# Nanobody mutations at the surface of a DUF7674 family protein

The starting nanobody covered a largely helical surface of its target, a DUF7674 family protein from Enterobacterales. This surface ran from a short polar loop across a central helix to the aromatic C-terminal region.

Target sequence: MLSDDFLMRQSLLFSLVGKALVNQLASLNHSEKSALFQHIETGMRSDNDELATAVATGLVESLVTASDENESVWKEIEAYLHVESKKHALAWKNFGQ

Starting nanobody: QVQLVESGGGLVQAGGSLRLSCAASGRIFIGAAVGWFRQAQGKEREFVATILLFRGPTYYTNSVKGRFTISRDDATNTVYLQMNSLKPEDTAIYYCAATQLGAGIYINDESSYDYWGQGTQVTVSS

A model of the two together, with the target as the first chain:
Amino acid sequence: MLSDDFLMRQSLLFSLVGKALVNQLASLNHSEKSALFQHIETGMRSDNDELATAVATGLVESLVTASDENESVWKEIEAYLHVESKKHALAWKNFGQ
Amino acid sequence: QVQLVESGGGLVQAGGSLRLSCAASGRIFIGAAVGWFRQAQGKEREFVATILLFRGPTYYTNSVKGRFTISRDDATNTVYLQMNSLKPEDTAIYYCAATQLGAGIYINDESSYDYWGQGTQVTVSS
């Protein structure tokens, strides 16, 4: 049985990855960015619901949060996001709308 | 703004069932966590159950596992709490709550939730 804390620990770890990615974005070349965002999309599409949920709620949401104060960084992230990860990021950005 | 409205509370005998509903009177919830908390007279409000709207994982406090089921109807943007095998200790005001889920959020902590309903009374008689 999964504890009530399980998703939160995975989500926290993935959120740290998302923050690190935003902080290091300028040091990555196009090929590196493309590969990383493809891996993110693969996680979002995973048949393992726990993994996909952790990627969505931790990693993808932290990309939005960490880029909130810099429109040019957000626009670059948006351009690299694939279908499912972009859909989730935009939905999260518009929460309560 | 998002406003949450609970319904479905009432008086029921021990062993009975109730279904609570939580409807948003506003925009659609996307990428959110929606949950139920309850407060018995003289006690602190406590976590009952939460559903994540992305893919629908559910979480429950131990005392309700196997008896309560949280679910969502996407067509009506409504979250339900089906409460079976009710006990007198389930008597409380039940509140619906919603939040974005992000880093540092604990789904069982009421301070993590941004939107709250006004509550619906559930009373279970012996």
């Amino acid at each position: 049985m999964l504890s009530d804390d399980f998703l939160m620990r995975q989500s926290l770890l993935f959120s740290l990855v998302g923050k690190a990615l935003v902080n290091q974005l300028a040091s990555l070349n196009h090929s590196e960015k493309s590969a990383l965002f493809q891996h993110i999309e693969t996680g979002m599409r995973s048949d393992n619901d726990e993994l996909a949920t952790a990627v969505a709620t931790g990693l993808v949401e932290s990309l939005v949060t960490a880029s909130d104060e810099n429109e040019s960084v957000w626009k670059e992230i948006e351009a690299y996001l694939h279908v499912e990860s972009k859909k989730h990021a935009l939905a999260w950005k518009n929460f309560g709308q | 703004q998002v406003q949450l409205v609970e319904s479905g509370g009432g008086l029921v005998q021990a062993g009975g069932s109730l279904r609570l509903s939580c409807a948003a009177s506003g925009r659609i919830f996307i990428g959110a966590a929606v949950g139920w908390f309850r407060q018995a007279q003289g006690k602190e409000r406590e976590f009952v159950a939460t559903i994540l709207l992305f893919r629908g994982p559910t979480y429950y406090t131990n005392s309700v596992k196997g008896r309560f089921t949280i679910s969502r109807d996407d067509a009506t943007n409504t979250v339900y709490l089906q409460m079976n095998s009710l006990k007198p200790e389930d008597t409380a005001i039940y509140y619906c709550a919603a939040t974005q889920l992000g880093a540092g959020i604990y789904i069982n902590d009421e301070s993590s939730y941004d939107y709250w309903g006004q509550g619906t009374q559930v009373t279970v008689s012996s």

Residues were numbered sequentially along each chain, without an antibody numbering scheme. The binder's CDR2 lay against the target's central helix, with its Arg55 pairing with target Asp49, while CDR1 and CDR3 reached target Trp92 and Phe95. All structures and outcomes were computed predictions, not measurements. Each trial mutated the best binder so far, called the parent, and was compared with it.

## L101R/I105N/I107N

Three CDR3 mutations, L101R/I105N/I107N, brought a decline in predicted binding. The binder's Leu101 had rested on target Thr57 and hydrogen-bonded through its backbone to target Trp92, while the two isoleucines contributed little. The more polar variant could not be placed reliably, and no single mutation could be blamed.

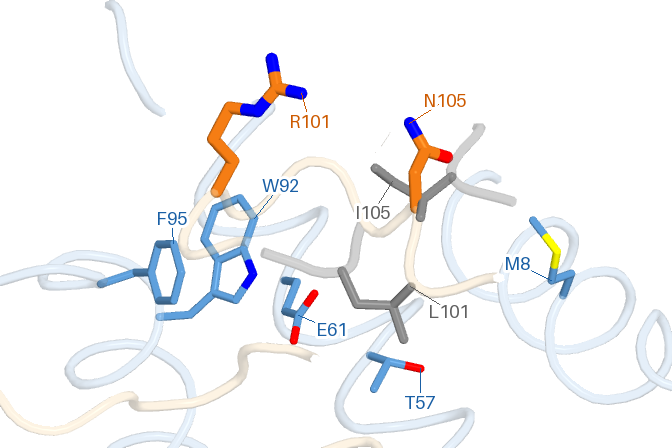
L101R and I105N laid onto the parent's pose, with old side chains gray, new ones orange, and target residues including Met8, Thr57 and Trp92 blue. These views use one predicted model apiece and draw its polar contacts as dashes; a bond that most other predictions lack is treated as absent in the text.

## F29S

With F29S introduced in CDR1, predicted affinity fell. The binder's Phe29 had only grazed target Phe95, yet the serine variant had no dependable pose. So faint a contact did not explain the loss, although the ring may have supported the loop's shape.

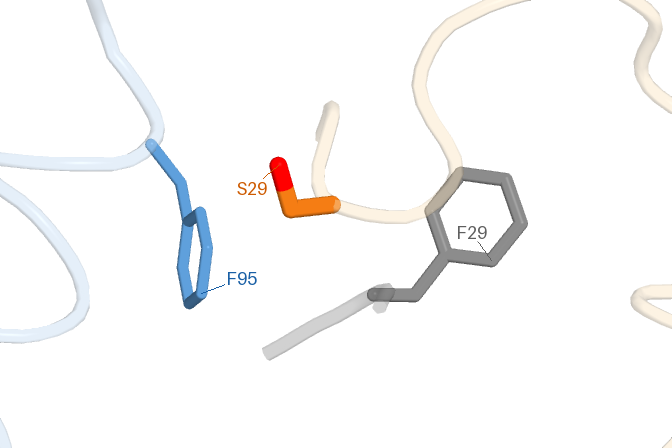
F29S beside target Phe95.

## Q100G

Carrying Q100G in CDR3, the binder was predicted to underperform the parent. Its Gln100 had hydrogen-bonded to the backbone of target Trp92 and lain against that residue and Phe95. Glycine offers no side chain and loosens a loop, either of which could explain why the pose became uncertain.

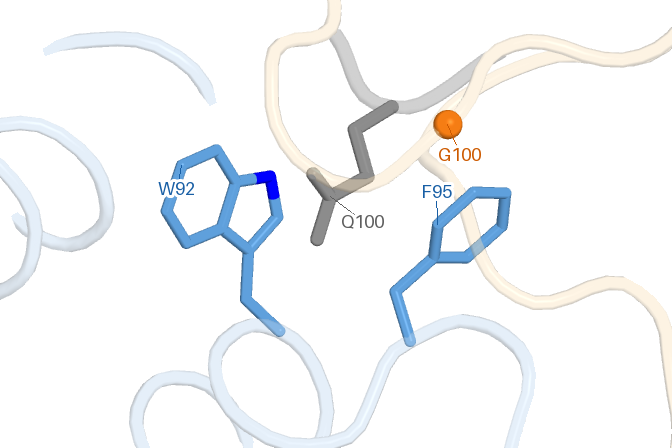
Q100G laid onto the parent's pose near target Trp92 and Phe95.

## G31P/F54Y

After G31P/F54Y, the complex was expected to form less readily. In CDR1, Gly31 had skirted target Glu61, His88 and Trp92. In CDR2, Phe54 had nestled among target Met44, Ala52, Thr53, Ala56 and His88. Proline restricts the backbone and tyrosine adds a hydroxyl, but no credible pose emerged to distinguish their effects.

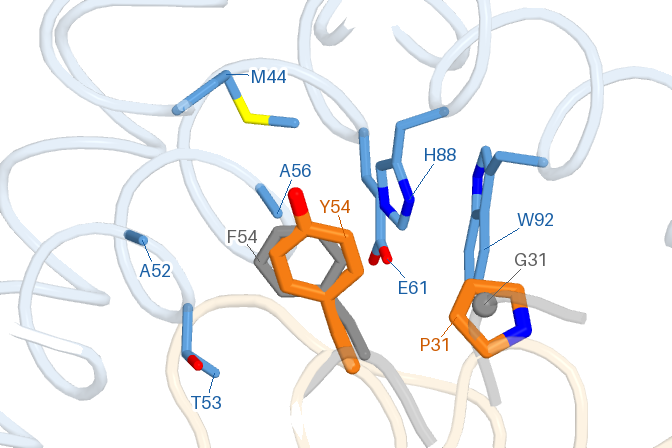
G31P and F54Y with target residues including Met44, Thr53, His88 and Trp92.

## G31K/Y106H

The pair G31K/Y106H led to poorer predicted binding, with no reliable placement. The binder's Tyr106, in CDR3, had made no lasting target contact. Lysine may have been too bulky where Gly31 approached the target, although it was not tested alone.

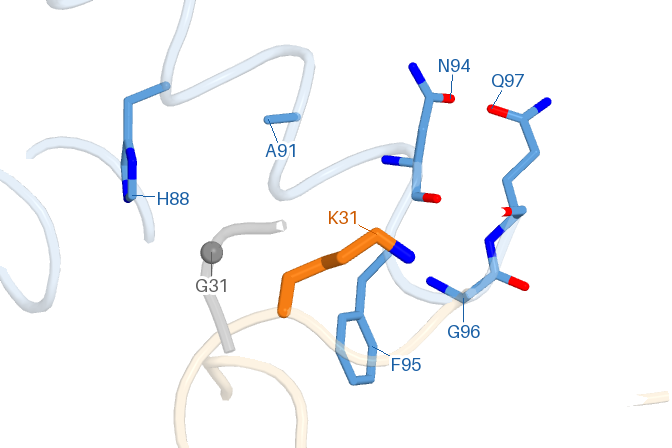
G31K laid onto the parent's pose near target His88, Ala91 and Phe95.

## R27L/I30V/Y59S

With R27L/I30V/Y59S in place, computed affinity dropped and the pose was unresolved. In CDR1, Arg27 had touched target Gln97 and Ile30 had touched target Ala91, whereas Tyr59 in CDR2 had no stable partner. All three side chains shrank, possibly removing support from the interface or the loops.

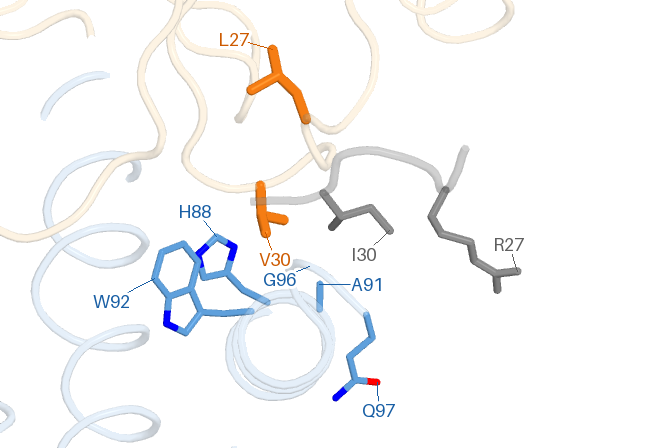
R27L and I30V near target Ala91, Gly96 and Gln97.

## F54M

The F54M binder was predicted to fall short of the parent and had no well-defined pose. Methionine kept the hydrophobic character of the binder's Phe54 but lacked its flat, rigid ring. The patch around target Ala52, Thr53 and Ala56 may have suited a ring better than a flexible chain.

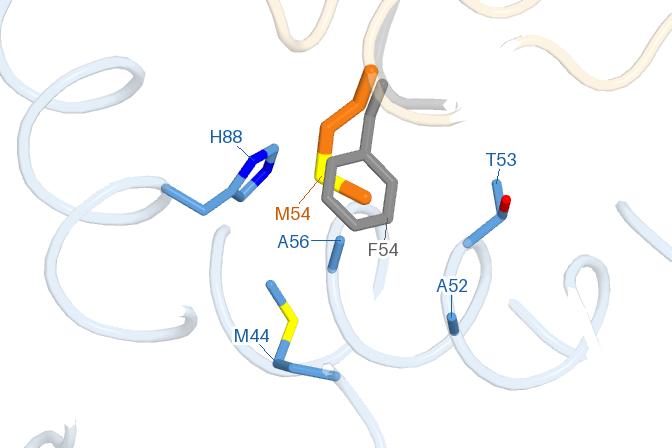
F54M among target Met44, Ala52, Thr53, Ala56 and His88.

## Q100M/Y106R

After Q100M/Y106R, the complex was expected to form more readily, and this variant became the parent. The binder's Met100 stayed against target Phe95 but gave up glutamine's contacts with target Trp92. Unlike the tyrosine it replaced, Arg106 engaged the target's N-terminal helix, forming a salt bridge with Asp5 and leaning on Met8.

The pose also shifted. Binder Phe29 settled onto target His88 and Trp92, and binder Ala103 reached target Ser11, while binder Val2 and Tyr115 left target Gly96 and Phe95, respectively. The charge pair and aromatic packing plausibly helped, but neither mutation was isolated.

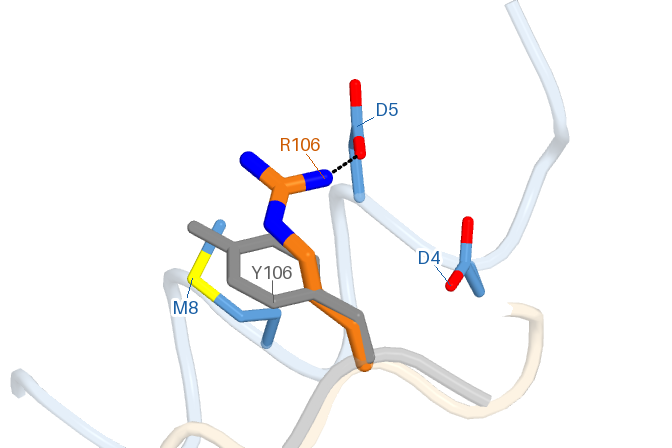
Y106R near target Asp4, Asp5 and Met8, with the earlier binder laid onto the variant's pose.

## F54Y

Made alone, F54Y caused a decline in predicted binding. The binder's Tyr54 covered the same target residues as phenylalanine had: Met44, Ala52, Thr53 and Ala56. The contacts therefore gave no clear explanation, though in this pose the hydroxyl may have lost water without gaining a partner.

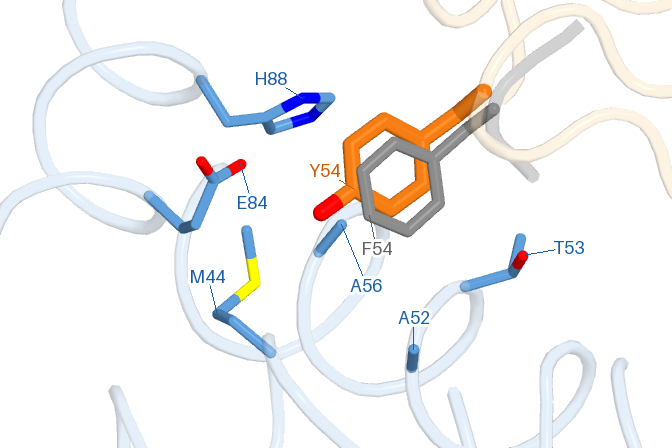
F54Y with target residues including Met44, Ala52, Thr53 and Ala56.

## P57H/R106K

With P57H/R106K introduced, predicted affinity fell sharply and no trustworthy pose remained. Pro57 in CDR2 had brushed target Asp49 and Thr53, and the binder's Arg106 had paired with target Asp5. Lysine preserved the charge, so arginine's shape, proline's rigidity or the added bulk of histidine may have mattered.

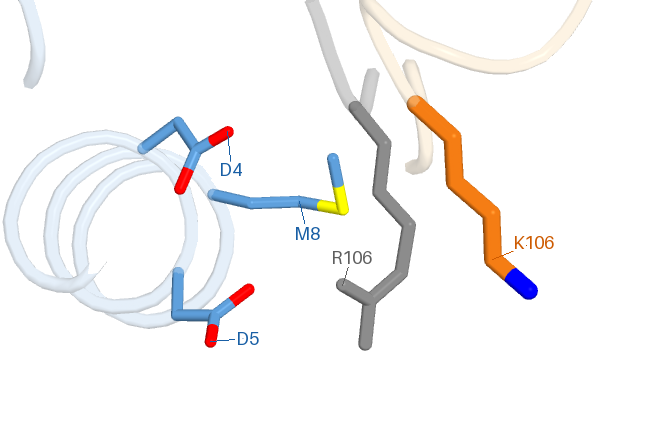
R106K near target Asp4, Asp5 and Met8.

## G31H/Y59H

Bearing G31H/Y59H, the binder was predicted to trail the parent by a wide margin. Its Tyr59 had by now come to rest on target Ser3 and Asp4, with a hydrogen bond to target Glu50, while its Gly31 lay just beside target His88. Histidine could have fallen short at the former site or crowded the latter, but the pose was too uncertain to tell.

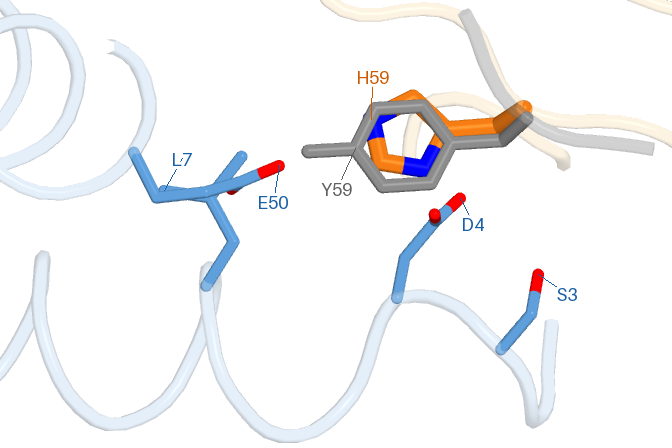
Y59H near target Ser3, Asp4, Leu7 and Glu50.

## L52I/F54Y/I107Q

After L52I/F54Y/I107Q, the complex was expected to form more readily, and all three mutations were carried forward. In CDR2, the β-branched Ile52 sat against target Thr53, which leucine had scarcely reached. Binder Tyr54 left target Met44 and Ala52, lay on Thr53, Ala56 and His88, and hydrogen-bonded through its backbone to Thr53. In CDR3, Gln107 contacted target Met8, whereas isoleucine had lain on target Asp4.

As the pose shifted, binder Arg27 met target Phe95, framework Phe47 met target Met8, and binder Pro57 met target Thr53. Binder Ala103 and Arg106 lost their packing on target Ser11 and Met8, respectively. Since F54Y alone had been unfavorable, the tyrosine apparently either depended on its companions or was offset by them.

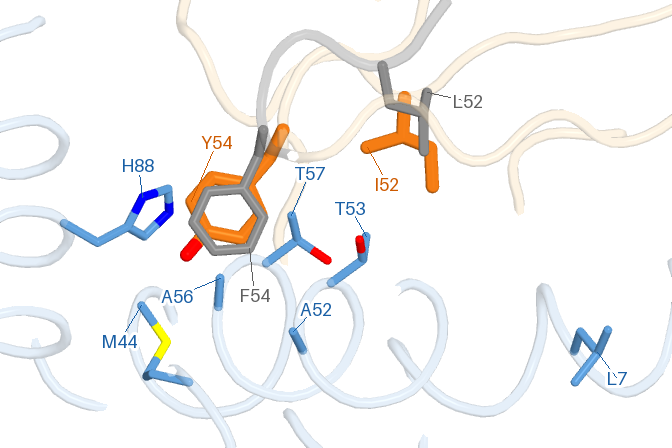
L52I and F54Y with target residues including Thr53, Ala56, Thr57 and His88.

## I28L

The CDR1 mutation I28L produced essentially no change in predicted binding and was not kept. Both isomers made only glancing contact with target Phe95, consistent with a peripheral position indifferent to this change in branching.

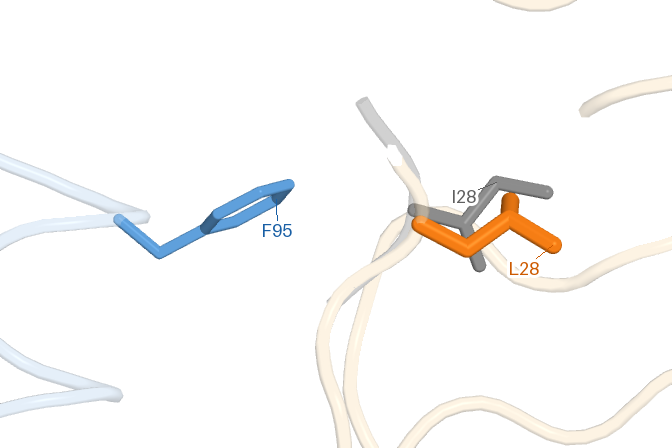
I28L beside target Phe95.

## R27L/I52Q

With R27L/I52Q in place, computed affinity dropped steeply, and the binder could not be positioned with confidence. Its Arg27 had lain on target Phe95 and hydrogen-bonded to that residue's backbone, a bond that leucine's side chain cannot make. Glutamine put a longer, polar group where binder Ile52 had fitted against target Thr53. Either change could have been responsible.

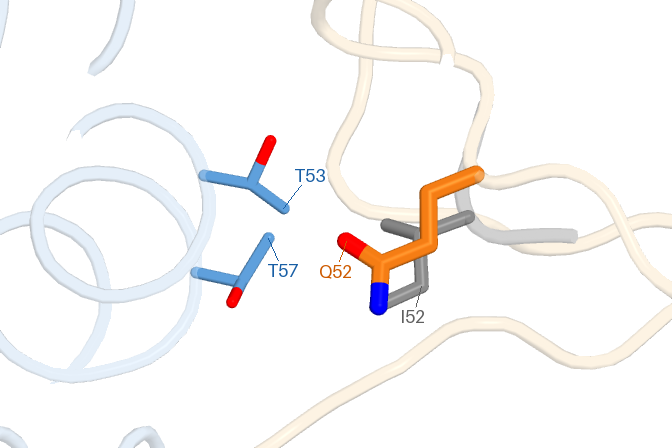
I52Q near target Thr53 and Thr57.

## G31K/R106L

The G31K/R106L binder was predicted to perform far below the parent and lacked a convincing pose. Leucine removed the positive charge of the binder's Arg106, which had paired with target Asp5 but also lain near the like-charged target Arg9. Lysine added bulk where binder Gly31 skimmed target Thr57, Glu61 and His88. Every Gly31 replacement had fared poorly, suggesting limited room, although each came with another mutation.

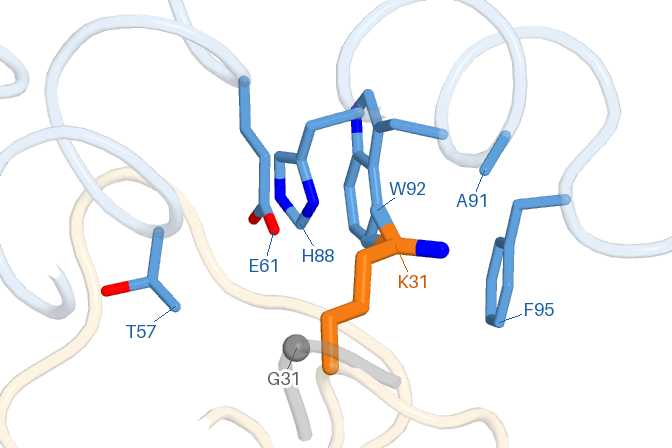
G31K with target residues including Thr57, Glu61 and His88.

## T50M

After T50M in CDR2, the complex was expected to form less readily. The binder's Met50 packed against target Met8, which threonine had hardly reached, but binder Phe47 lost its own contact there. Binder Ala103 also left target Glu61, and binder Arg106 lost its salt bridge to target Asp5. The longer side chain seemed to displace more than it contributed.

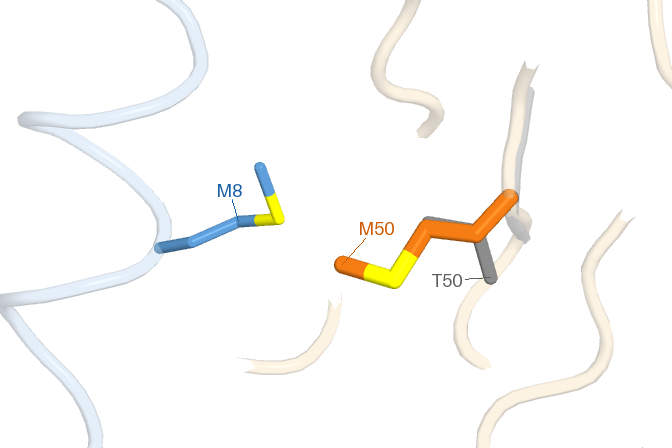
T50M beside target Met8.

## R27M/I30S/Y54K

The combination R27M/I30S/Y54K brought a large decline in predicted binding and left the pose undetermined. It removed both the Arg27 side chain that bonded to target Phe95 and the Tyr54 ring that covered target Thr53, Ala56 and His88. Binder Ile30 had only grazed target His88. A flexible, charged lysine was plausibly a poor substitute for the ring, but its share of the loss was unknown.

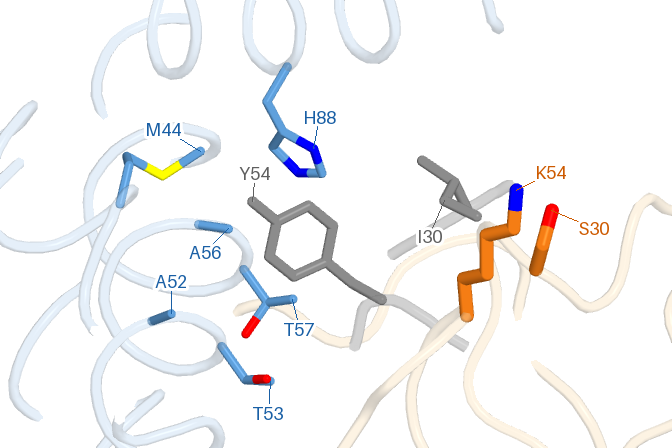
I30S and Y54K laid onto the parent's pose near target Thr53, Ala56 and His88.

## F29S

With F29S introduced into the current parent, predicted affinity fell sharply and no dependable pose was found. The binder's Phe29, peripheral at the start, now lay among target Glu61, His88, Ala91, Trp92 and Phe95. A small polar serine could hardly fill this aromatic-rich site, which probably explained why the loss was larger than before.

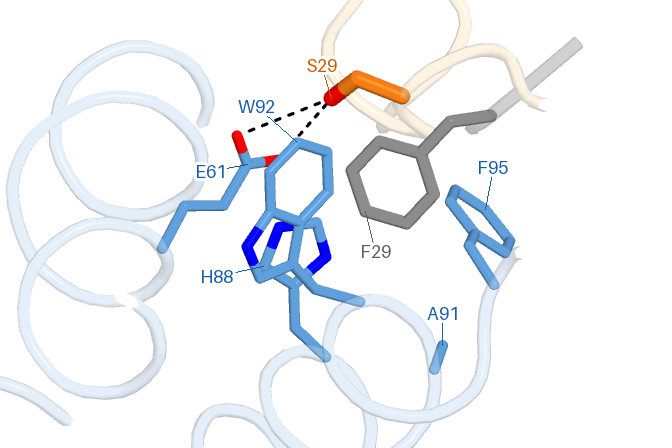
F29S among target Glu61, His88, Ala91, Trp92 and Phe95.

## L101A

Carrying L101A in CDR3, the binder was predicted to outbind the parent by a wide margin, and the mutation was kept. Its Ala101 rested on target Trp92, just as leucine had, so the contacts did not explain the gain. The smaller side chain may have let the loop sit more comfortably against the target.

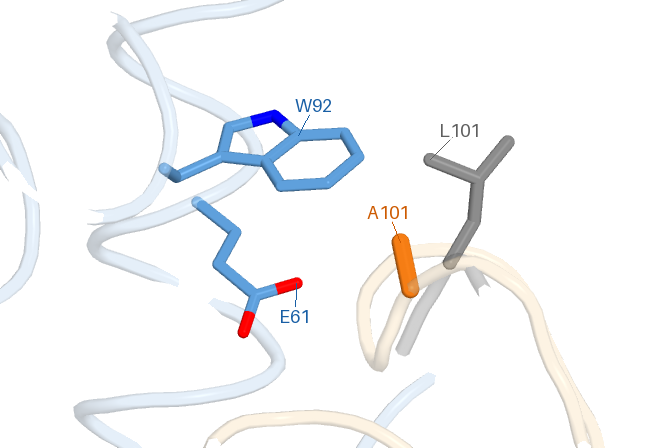
L101A near target Glu61 and Trp92.

## The resulting design

The best design combined L52I/F54Y/Q100M/L101A/Y106R/I107Q. It had a confidently modelled interface and was predicted to bind far better than the starting nanobody.

Final nanobody: QVQLVESGGGLVQAGGSLRLSCAASGRIFIGAAVGWFRQAQGKEREFVATIILYRGPTYYTNSVKGRFTISRDDATNTVYLQMNSLKPEDTAIYYCAATMAGAGIRQNDESSYDYWGQGTQVTVSS

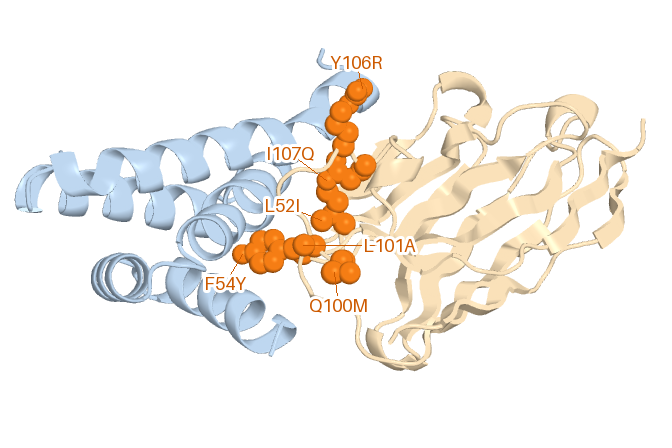
The whole final complex, with the target pale blue, the binder pale orange and the side chains that differ from the start as orange spheres.

## What the target wanted from a binder

At the target's C-terminal aromatic patch, the predictions favored a large ring at binder position 29, against target His88, Trp92 and Phe95, and a small alanine at 101. These were the best-supported preferences, since single mutations produced large effects at both. Binder Arg27 added packing on target Phe95.

Along the central helix, they favored an aromatic at binder position 54, with tyrosine succeeding only alongside Ile52 and Gln107. Binder Ile52, Tyr54 and Pro57 converged on target Thr53, and the backbone of binder Gly102 and Ala103 hydrogen-bonded to target Glu61. Binder Arg55, never varied, paired with target Asp49 and bonded to the backbone of target Met44 and Ser46.

On the N-terminal helix, the favored design surrounded target Met8 with binder Phe47, Tyr59, Gln107 and Asn108, and met target Asp4 with framework Lys65. Binder Arg106 ended against target Leu12, near Arg9, while binder Asn108 hydrogen-bonded to target Asp5, so the earlier salt bridge appeared dispensable.

The predictions argued against serine at binder position 29 and methionine at 50, and, in the starting pose, against methionine at 54 and glycine at 100. Replacing the binder's Arg27, Gly31, Tyr59 or Arg106 was also disfavored, although that evidence came only from combined mutations.